The target is a bacterial transcriptional regulator of the BolA family. The site considered here combines a helical surface with neighbouring strands and a loop, and the starting design is an 89-residue minibinder.

Target sequence: MEAQTIRALLEQAFPNAAELDVEDRTGTGDHFQVTVASAEFDGLSLLDQHRQVNAALAVPLGDGSIHELRISTKGTE

Starting binder sequence: SSLKELKKVLSKEQFDFYVDEVNGRGDAPAKEARKRATSIFRTLYRKAKSKKAKRLILEAFEDFKKSGIAVVSLFLLEAAEYFVKYKNQ

Predicted complex (target, then binder):
């Protein structure tokens, strides 16, 4: 799976993100690092932030296109 | 806070791994990350004093084992939340 496809899913879920980055950690198209900074995360627990990112990527996580996903999230406050 | 409570029951090695993993700073290969996460699940299960916390931590661990997915941070955050939230229940 291409990093740009993952980025598009995240842009759709977080259209106003202050920071949005996707890295193919291994160059194998199945190990990704994602970073999302969004005002929508302000006041949310880290668990709830990670749940939102997981939900945005539910399809590729569910069909096995993503084998490893590392998530970094933060608010803007 | 969750981190304060976890620090009391996890080894330094487990705690440092937890913090790195849930903040997206982990660099261990997926198989090693799952192995280290498993040790944390077992410690939280063993140290939980609440019947409800033990049940929810076990359920999170079973889901983690069945998932095959390496979103380790999500499952660790769930187990930690159950441990802290239901500590005395």
């Amino acid at each position: 799976m291409e990093a740009q496809t993952i980025r598009a899913l995240l842009e759709q879920a977080f259209p106003n993100a202050a920071e949005l980055d996707v890295e193919d950690r291994t160059g194998t198209g199945d190990h990704f690092q994602v970073t999302v900074a969004s005002a929508e995360f302000d006041g949310l627990s880290l668990l709830d932030q990670h749940r939102q990112v997981n939900a945005a990527l539910a399809v590729p996580l569910g069909d096995g296109s993503i084998h490893e996903l590392r998530i970094s999230t933060k608010g803007t406050e | 806070s969750s981190l304060k409570e976890l620090k009391k029951v996890l080894s330094k090695e487990q705690f440092d791994f937890y913090v790195d993993e849930v903040n997206g700073r982990g660099d261990a290969p997926a198989k090693e990350a799952r192995k280290r996460a498993t040790s944390i699940f077992r410690t939280l299960y063993r140290k939980a004093k609440s019947k409800k916390a033990k049940r929810l931590i076990l359920e999170a661990f079973e889901d983690f084992k069945k998932s095959g997915i390496a979103v380790v941070s999500l499952f660790l955050l769930e187990a930690a939340e159950y441990f802290v939230k239901y500590k005395n229940q």

All structures and binding effects below are computed rather than measured. Each trial mutates the template, meaning the best binder so far, and is compared with it.

## Trial 1: Position 74

Binder Leu74 lies against His50, Arg51 and Asn54 on the target's helix. In what direction, if any, would p.Leu74Phe move binding?

Result: Downward, by prediction. Phenylalanine keeps those neighbours and reaches target Leu47, but binder Val22 and Gly24 lose their backbone hydrogen bonds to the target. The larger ring may shift how the binder sits.

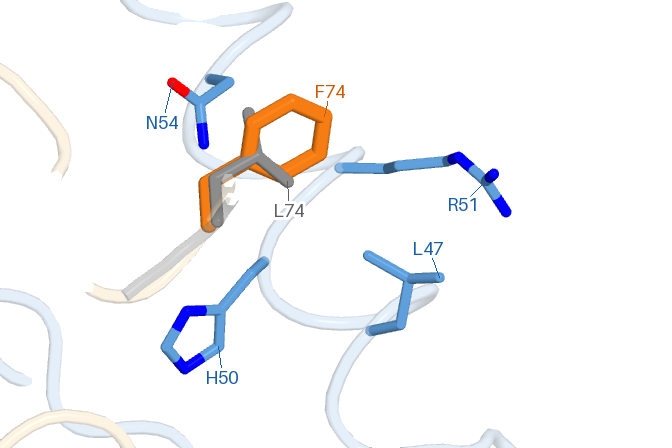
Close-up of p.Leu74Phe, with the old side chain gray, the new one orange, and target Leu47, His50, Arg51 and Asn54 blue. Each close-up shows one of several predicted models, with close polar atoms joined by dashes; some don't hold up in repeat predictions, and the text doesn't count them.

## Trial 2: Position 24

Gly24, in a binder loop, hydrogen-bonds through its backbone to target Gln33 and Ile71. Does p.Gly24Ile help or hurt?

Result: It hurts predicted binding. Isoleucine finds no lasting contact with the target. Glycine can adopt backbone angles that branched residues resist, and this loop probably depends on that freedom.

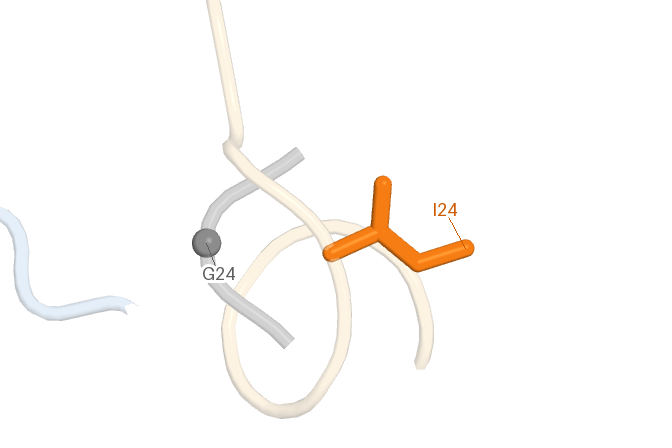
The site of p.Gly24Ile, with the old binder overlaid on the new pose.

## Trial 3: Position 77

On a binder helix, Leu77 nestles against target Leu46, Leu47 and His50. Does p.Leu77Gln leave binding intact?

Result: No, it is predicted to impair binding severely. Glutamine hydrogen-bonds to target His50 and the Leu47 backbone, but loses Leu46, and hydrogen bonds from binder Val22, Gly24 and Ser73 disappear. New polar contacts seem a poor trade for covering this greasy patch.

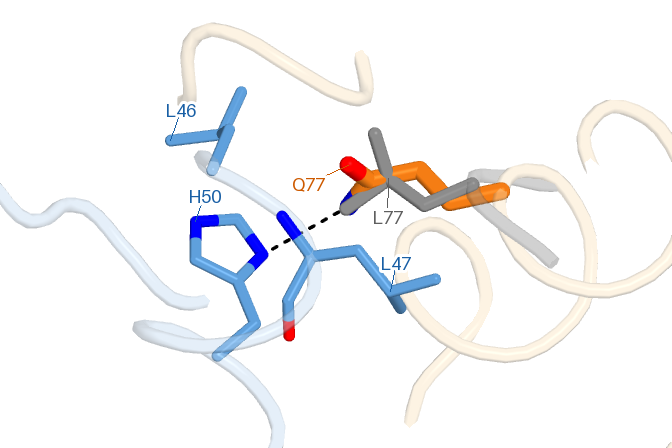
The p.Leu77Gln mutation beside target Leu46, Leu47 and His50.

## Trial 4: Position 27

Binder loop residue Asp27 only grazes target Arg25 and Arg70. How does p.Asp27Glu change affinity?

Result: It probably leaves predicted affinity unchanged, and the template stays. Glutamate offers the same charge on a longer arm, yet its contact with both arginines remains marginal.

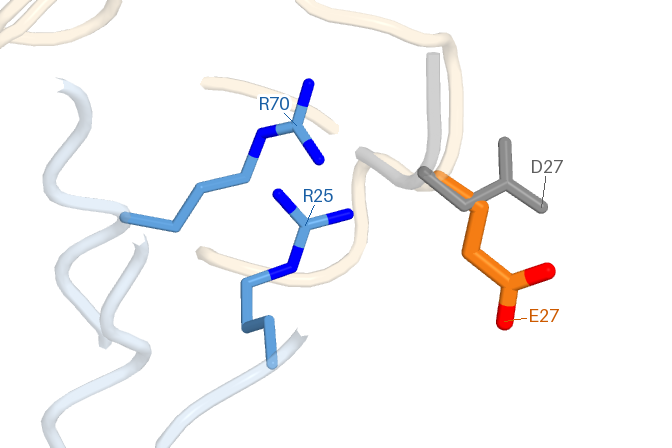
The p.Asp27Glu mutation with target Arg25 and Arg70.

## Trial 5: Position 78

Binder Glu78 leans on target Leu47 and forms a salt bridge with target Arg51. Should we worry that p.Glu78Leu might wreck binding?

Result: No, it seems to leave modelled binding alone, and the template keeps glutamate. Leucine merely skims both partners, while binder Ala30 gains contact with target Glu68. The salt bridge may be worth little, as is common where water competes for the charges.

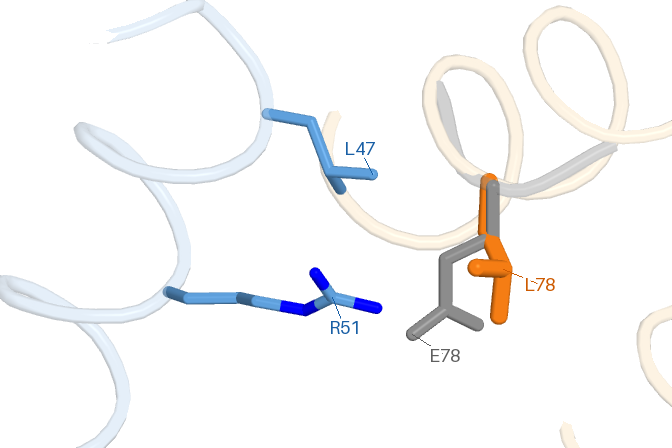
The p.Glu78Leu mutation with target Leu47 and Arg51.

## Trial 6: Position 71

Val71, in a second binder loop, makes hydrophobic contact with target Leu61 and Leu69. Which way, if any, would p.Val71Asn move binding?

Result: Upward in the prediction, so Asn71 enters the template. It exchanges that packing for a hydrogen bond to target Asn54, while binder Glu21 and Ala30 settle against target Arg70 and Glu68, respectively. An amide can both donate and accept hydrogen bonds, which likely suits the asparagine opposite.

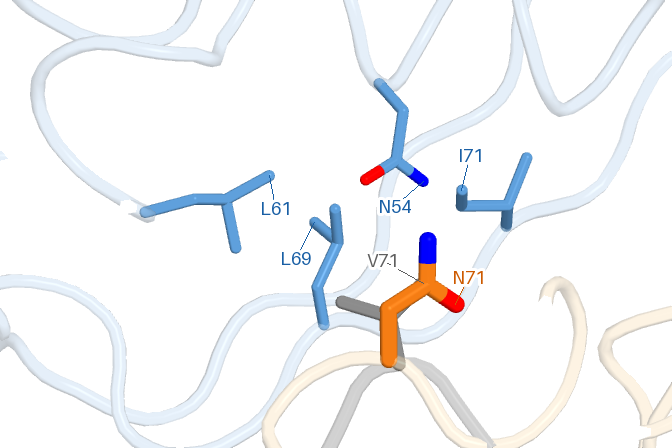
The p.Val71Asn mutation among target Asn54, Leu61, Leu69 and Ile71.

## Trial 7: Positions 28, 77 and 78

The backbone of binder Ala28 bonds to target Arg70, while binder Leu77 and Glu78 together cover target Leu46, Leu47, His50 and Arg51. Does p.Ala28Glu/p.Leu77Phe/p.Glu78Asp help or hurt?

Result: It hurts predicted binding badly. The binder cannot be placed reliably on the target, so there are no trustworthy contacts to explain the loss or single out a mutation.

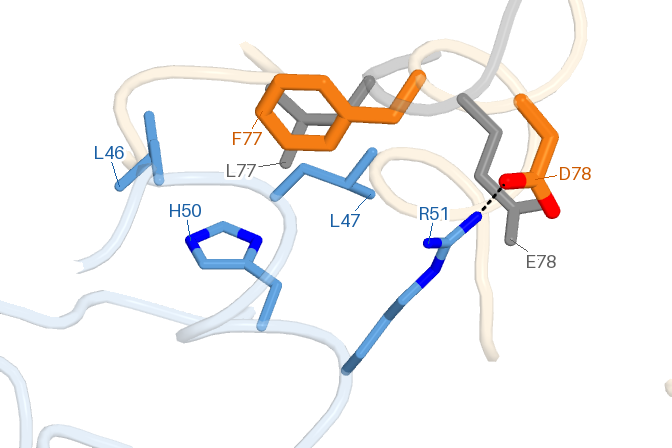
The p.Leu77Phe/p.Glu78Asp pair with target Leu46, Leu47, His50 and Arg51.

## Trial 8: Positions 23, 24 and 69

Binder Asn23 brushes target Leu46, Ile71 and Ser72, binder Gly24 bonds to target Gln33 and Ile71, and binder Ile69 just reaches target His67. Does p.Asn23Ser/p.Gly24His/p.Ile69Tyr leave binding intact?

Result: No, computed binding is far weaker. Ser23 has no stable partner, His24 rests on target Ser72 without glycine's hydrogen bonds, and Tyr69 stays peripheral. Losing glycine is a plausible cause given trial 2, though the effects cannot be separated.

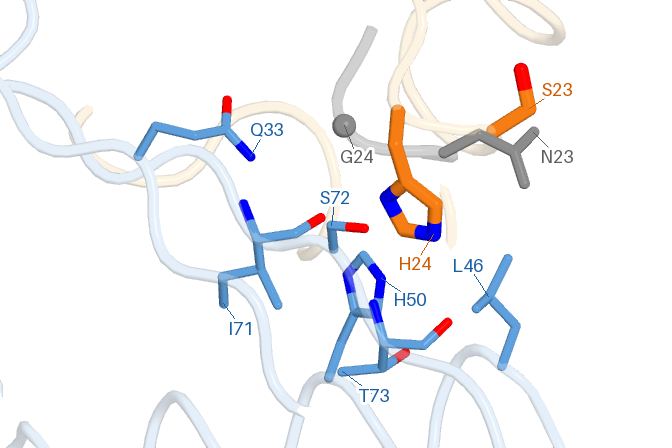
The p.Asn23Ser/p.Gly24His pair with target residues including Gln33, Leu46, Ile71 and Ser72.

## Trial 9: Positions 34, 71 and 78

Binder Arg34 bonds to the backbone of target His67, binder Asn71 bonds to target Asn54, and binder Glu78 meets target Leu47 and Arg51. How does p.Arg34Asn/p.Asn71Leu/p.Glu78Phe change affinity?

Result: It is expected to lower it sharply. Asn34 disengages, Leu71 lies against target Leu61 and Leu69, and Phe78 against target Leu47 and Arg51. Binder Ile69 and Ala70 gain contacts, while Gly24 loses its bonds. Each mutation removes a polar interaction, and the added packing apparently cannot compensate.

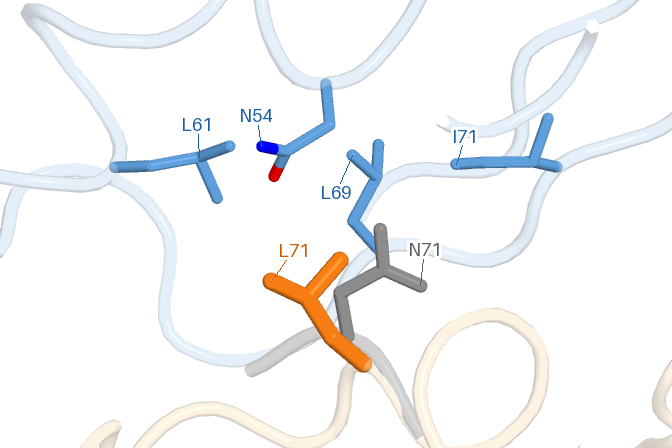
The p.Asn71Leu mutation with target Asn54, Leu61, Leu69 and Ile71.

## Trial 10: Position 69

Binder loop residue Ile69 has only a glancing contact with target His67. Is there reason to fear p.Ile69Leu?

Result: No, it is predicted to enhance binding, and it joins the template. Leucine touches His67 just as lightly, while binder Gly24 loses its hydrogen bonds and Glu21 its packing against target Arg70. The contacts do not explain this gain.

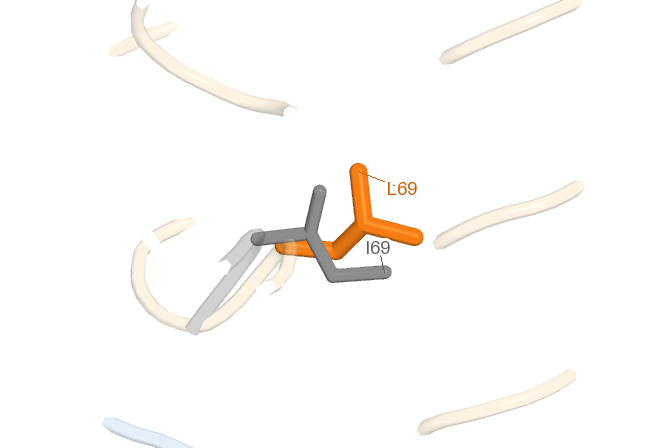
Close-up of p.Ile69Leu in the binder.

## Trial 11: Position 74

Binder Leu74 still sits against target His50, Arg51 and Asn54. In what direction, if any, would p.Leu74Tyr move binding?

Result: Steeply downward, by prediction. Tyrosine gains target Leu47 but leaves Asn54, and binder Val22 loses its bond to target His50. Phenylalanine also costs that bond, suggesting that aromatic rings fit poorly here.

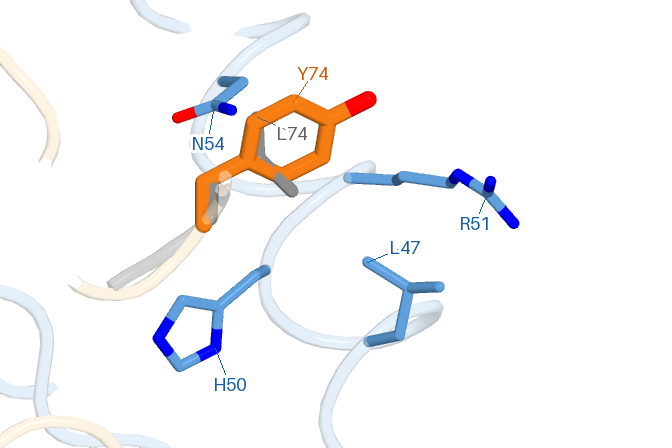
The p.Leu74Tyr mutation with target Leu47, His50, Arg51 and Asn54.

## Trial 12: Position 34

Arg34 reaches from a binder helix to hydrogen-bond with the backbone of target His67. Does p.Arg34Phe help or hurt?

Result: It hurts modelled binding. Phenylalanine makes no persistent contact, binder Ala30 parts from target Glu68, and binder Leu74 from target His50. The ring cannot replace arginine's hydrogen bond, which may help seat this template.

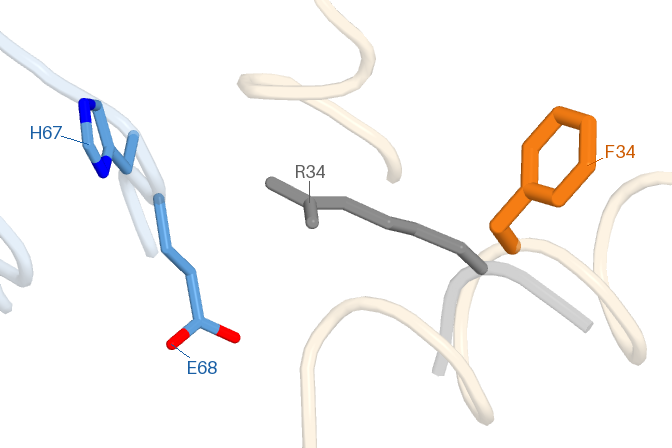
The p.Arg34Phe mutation with target His67 and Glu68.

## Trial 13: Positions 67, 71 and 78

Binder Ser67 has no regular partner, while binder Asn71 and Glu78 pair with target Asn54 and Arg51, respectively. Does p.Ser67Gly/p.Asn71Leu/p.Glu78Leu leave binding intact?

Result: No, predicted binding suffers greatly. Gly67 remains unengaged, Leu71 trades the hydrogen bond for contact with target Leu61, and Leu78 gives up the salt bridge. Binder Gly24 regains its bonds, but Arg34, Ala70 and Glu81 lose contacts. Since p.Glu78Leu alone is neutral in an earlier template, suspicion falls on the other two mutations.

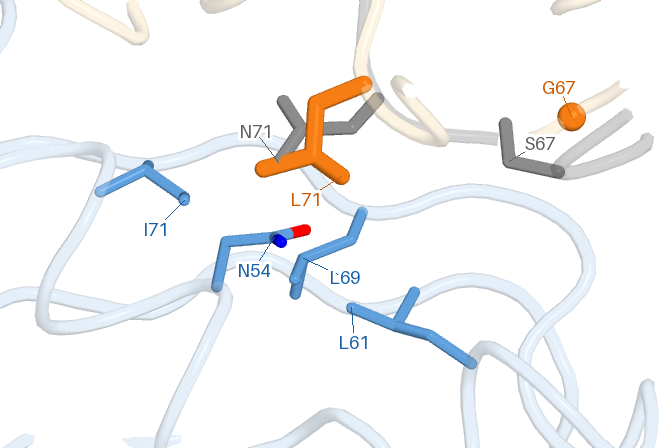
The p.Ser67Gly/p.Asn71Leu pair with target Asn54, Leu61, Leu69 and Ile71.

## Trial 14: Position 78

Binder Glu78 holds a salt bridge to target Arg51. How does p.Glu78Trp change affinity?

Result: It probably lowers it, according to the prediction. Tryptophan rests on target Leu47, and the bridge is gone. Leucine also removes the charge without a clear penalty, so the ring's bulk is the likelier problem.

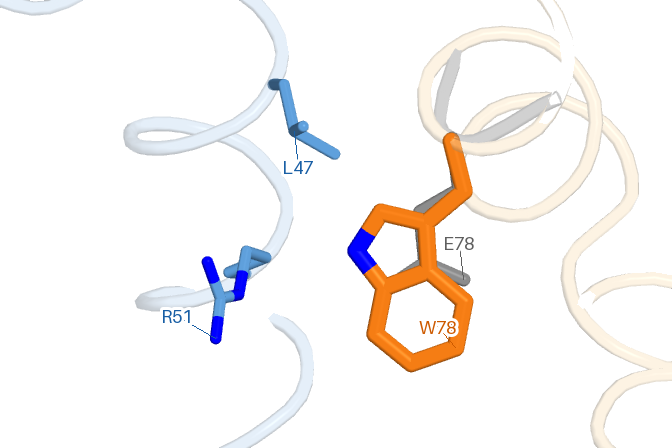
The p.Glu78Trp mutation beside target Leu47 and Arg51.

## Trial 15: Positions 65, 67 and 72

Binder helix residues Lys65 and Ser67 make no consistent target contact, and binder loop residue Val72 only brushes target Leu69. Should we worry about p.Lys65Gln/p.Ser67Arg/p.Val72Gly?

Result: No, binding is predicted to improve, and all three enter the template. Gln65 stays unengaged, Arg67 hydrogen-bonds to the backbone of target Leu61, and Gly72 pairs backbone to backbone with target Leu69. Binder Gly24 recovers its bonds and binder Leu69 meets target Glu68, while binder Ala30, Arg34 and Ala70 lose contacts. Glycine may let the loop approach the target's strand, though this trial alone cannot assign credit.

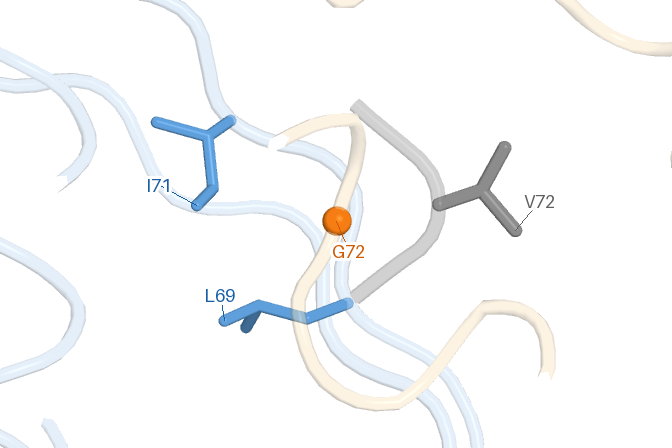
The p.Val72Gly mutation with target Leu69 and Ile71.

## Trial 16: Position 71

Binder Asn71 now hydrogen-bonds to target Asn54 through both backbone and side chain. Which way, if any, would p.Asn71Met move binding?

Result: Far downward in the prediction. Methionine keeps the backbone bond and lies against Asn54, but the side-chain bond is lost. Together with trial 6, this suggests that polar pairing matters more here than filling space.

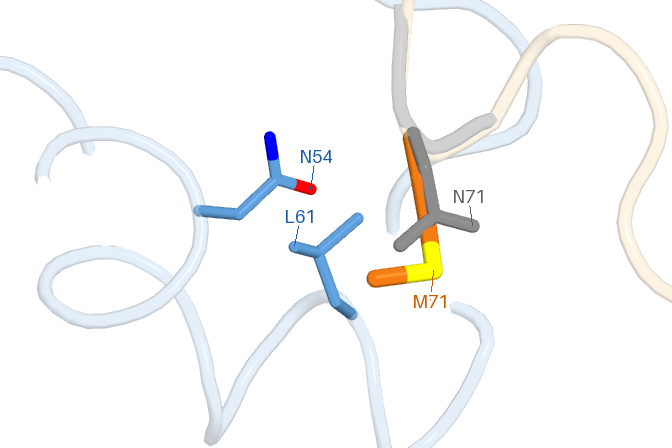
The p.Asn71Met mutation with target Asn54 and Leu61.

## Trial 17: Position 72

Binder Gly72 shares a backbone hydrogen bond with target Leu69. Does restoring the original residue with p.Gly72Val help or hurt?

Result: It hurts computed binding greatly. Valine loses hold of the target, and binder Arg67 and Leu69 lose contacts too, although binder Ser73 gains a bond to target His50. This reversal isolates glycine's importance in the template, where a branched side chain probably keeps the loop off the strand.

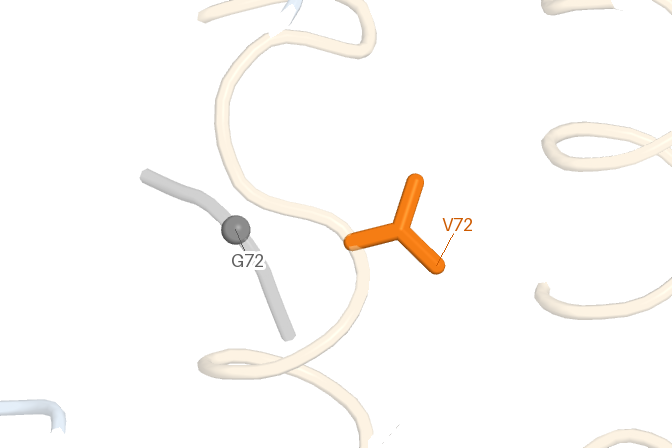
The site of p.Gly72Val, with the old binder overlaid on the new pose.

## Trial 18: Position 77

Binder Leu77 covers target Leu46, Leu47 and His50. Does p.Leu77Asn leave binding intact?

Result: No, it is predicted to weaken binding drastically. Asparagine retains only the Leu47 contact. As with glutamine, a polar amide seems unable to stand in for leucine against this hydrophobic surface.

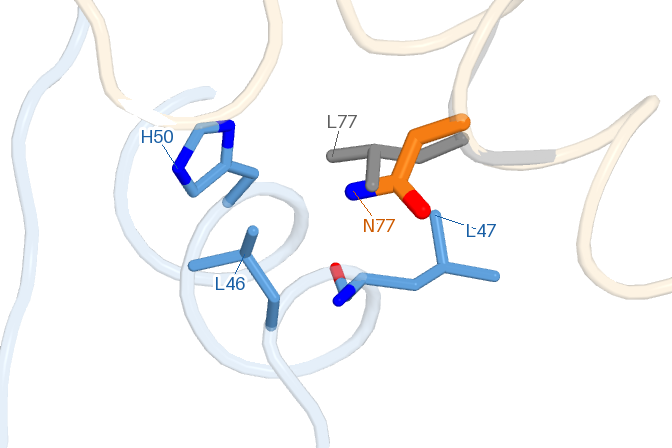
The p.Leu77Asn mutation with target Leu46, Leu47 and His50.

## Trial 19: Position 70

Binder loop residue Ala70 makes a backbone-to-backbone hydrogen bond with target His67. How does p.Ala70Val change affinity?

Result: It is expected to lower it substantially. Valine touches His67 without that bond, and binder Leu69 comes away from target Glu68. Branching close to the backbone probably disturbs the loop's alignment.

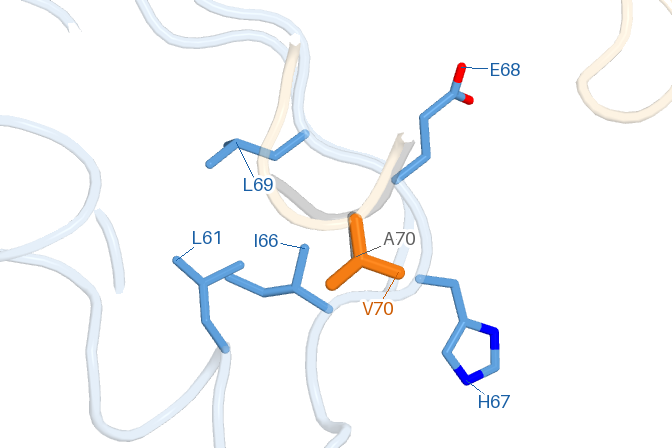
The p.Ala70Val mutation among target Leu61, Ile66, His67, Glu68 and Leu69.

## The final design

The best design is the template from trial 15, carrying p.Lys65Gln/p.Ser67Arg/p.Ile69Leu/p.Val71Asn/p.Val72Gly. It is predicted to bind far better than the starting design, and its interface is modelled with confidence.

Final binder sequence: SSLKELKKVLSKEQFDFYVDEVNGRGDAPAKEARKRATSIFRTLYRKAKSKKAKRLILEAFEDFQKRGLANGSLFLLEAAEYFVKYKNQ

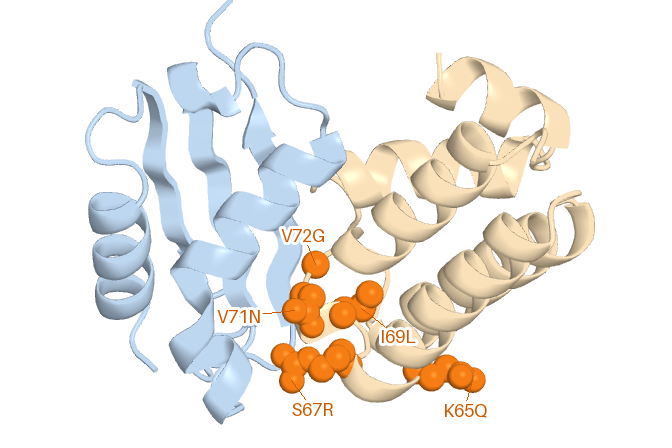
The whole final complex, with the target pale blue, the binder pale orange, and side chains that differ from the start as orange spheres.

## What this target wants

Against the target's helix, the predictions favor leucine at binder positions 74 and 77, together covering target Leu46, Leu47, His50 and Arg51. Nearby, they favor asparagine at binder position 71 to hydrogen-bond with target Asn54. Binder position 78 accepts either glutamate or leucine, so its salt bridge appears optional.

Along the target's strands and loop, they favor small residues that let backbones meet: binder Gly24, Ala70 and Gly72 pair with target Ile71, His67 and Leu69, respectively. Binder Glu21, Gly26 and Ala28 also engage target Arg70, and binder Arg67 reaches the backbone of target Leu61, though none of these is tested alone. Leucine is preferred to isoleucine at binder position 69, for reasons that remain unclear.

The binder changes predicted to cost affinity are aromatic rings at 34 and 74, tryptophan at 78, polar amides at 77, hydrophobic replacements at 71, and branched side chains at 24, 70 and 72.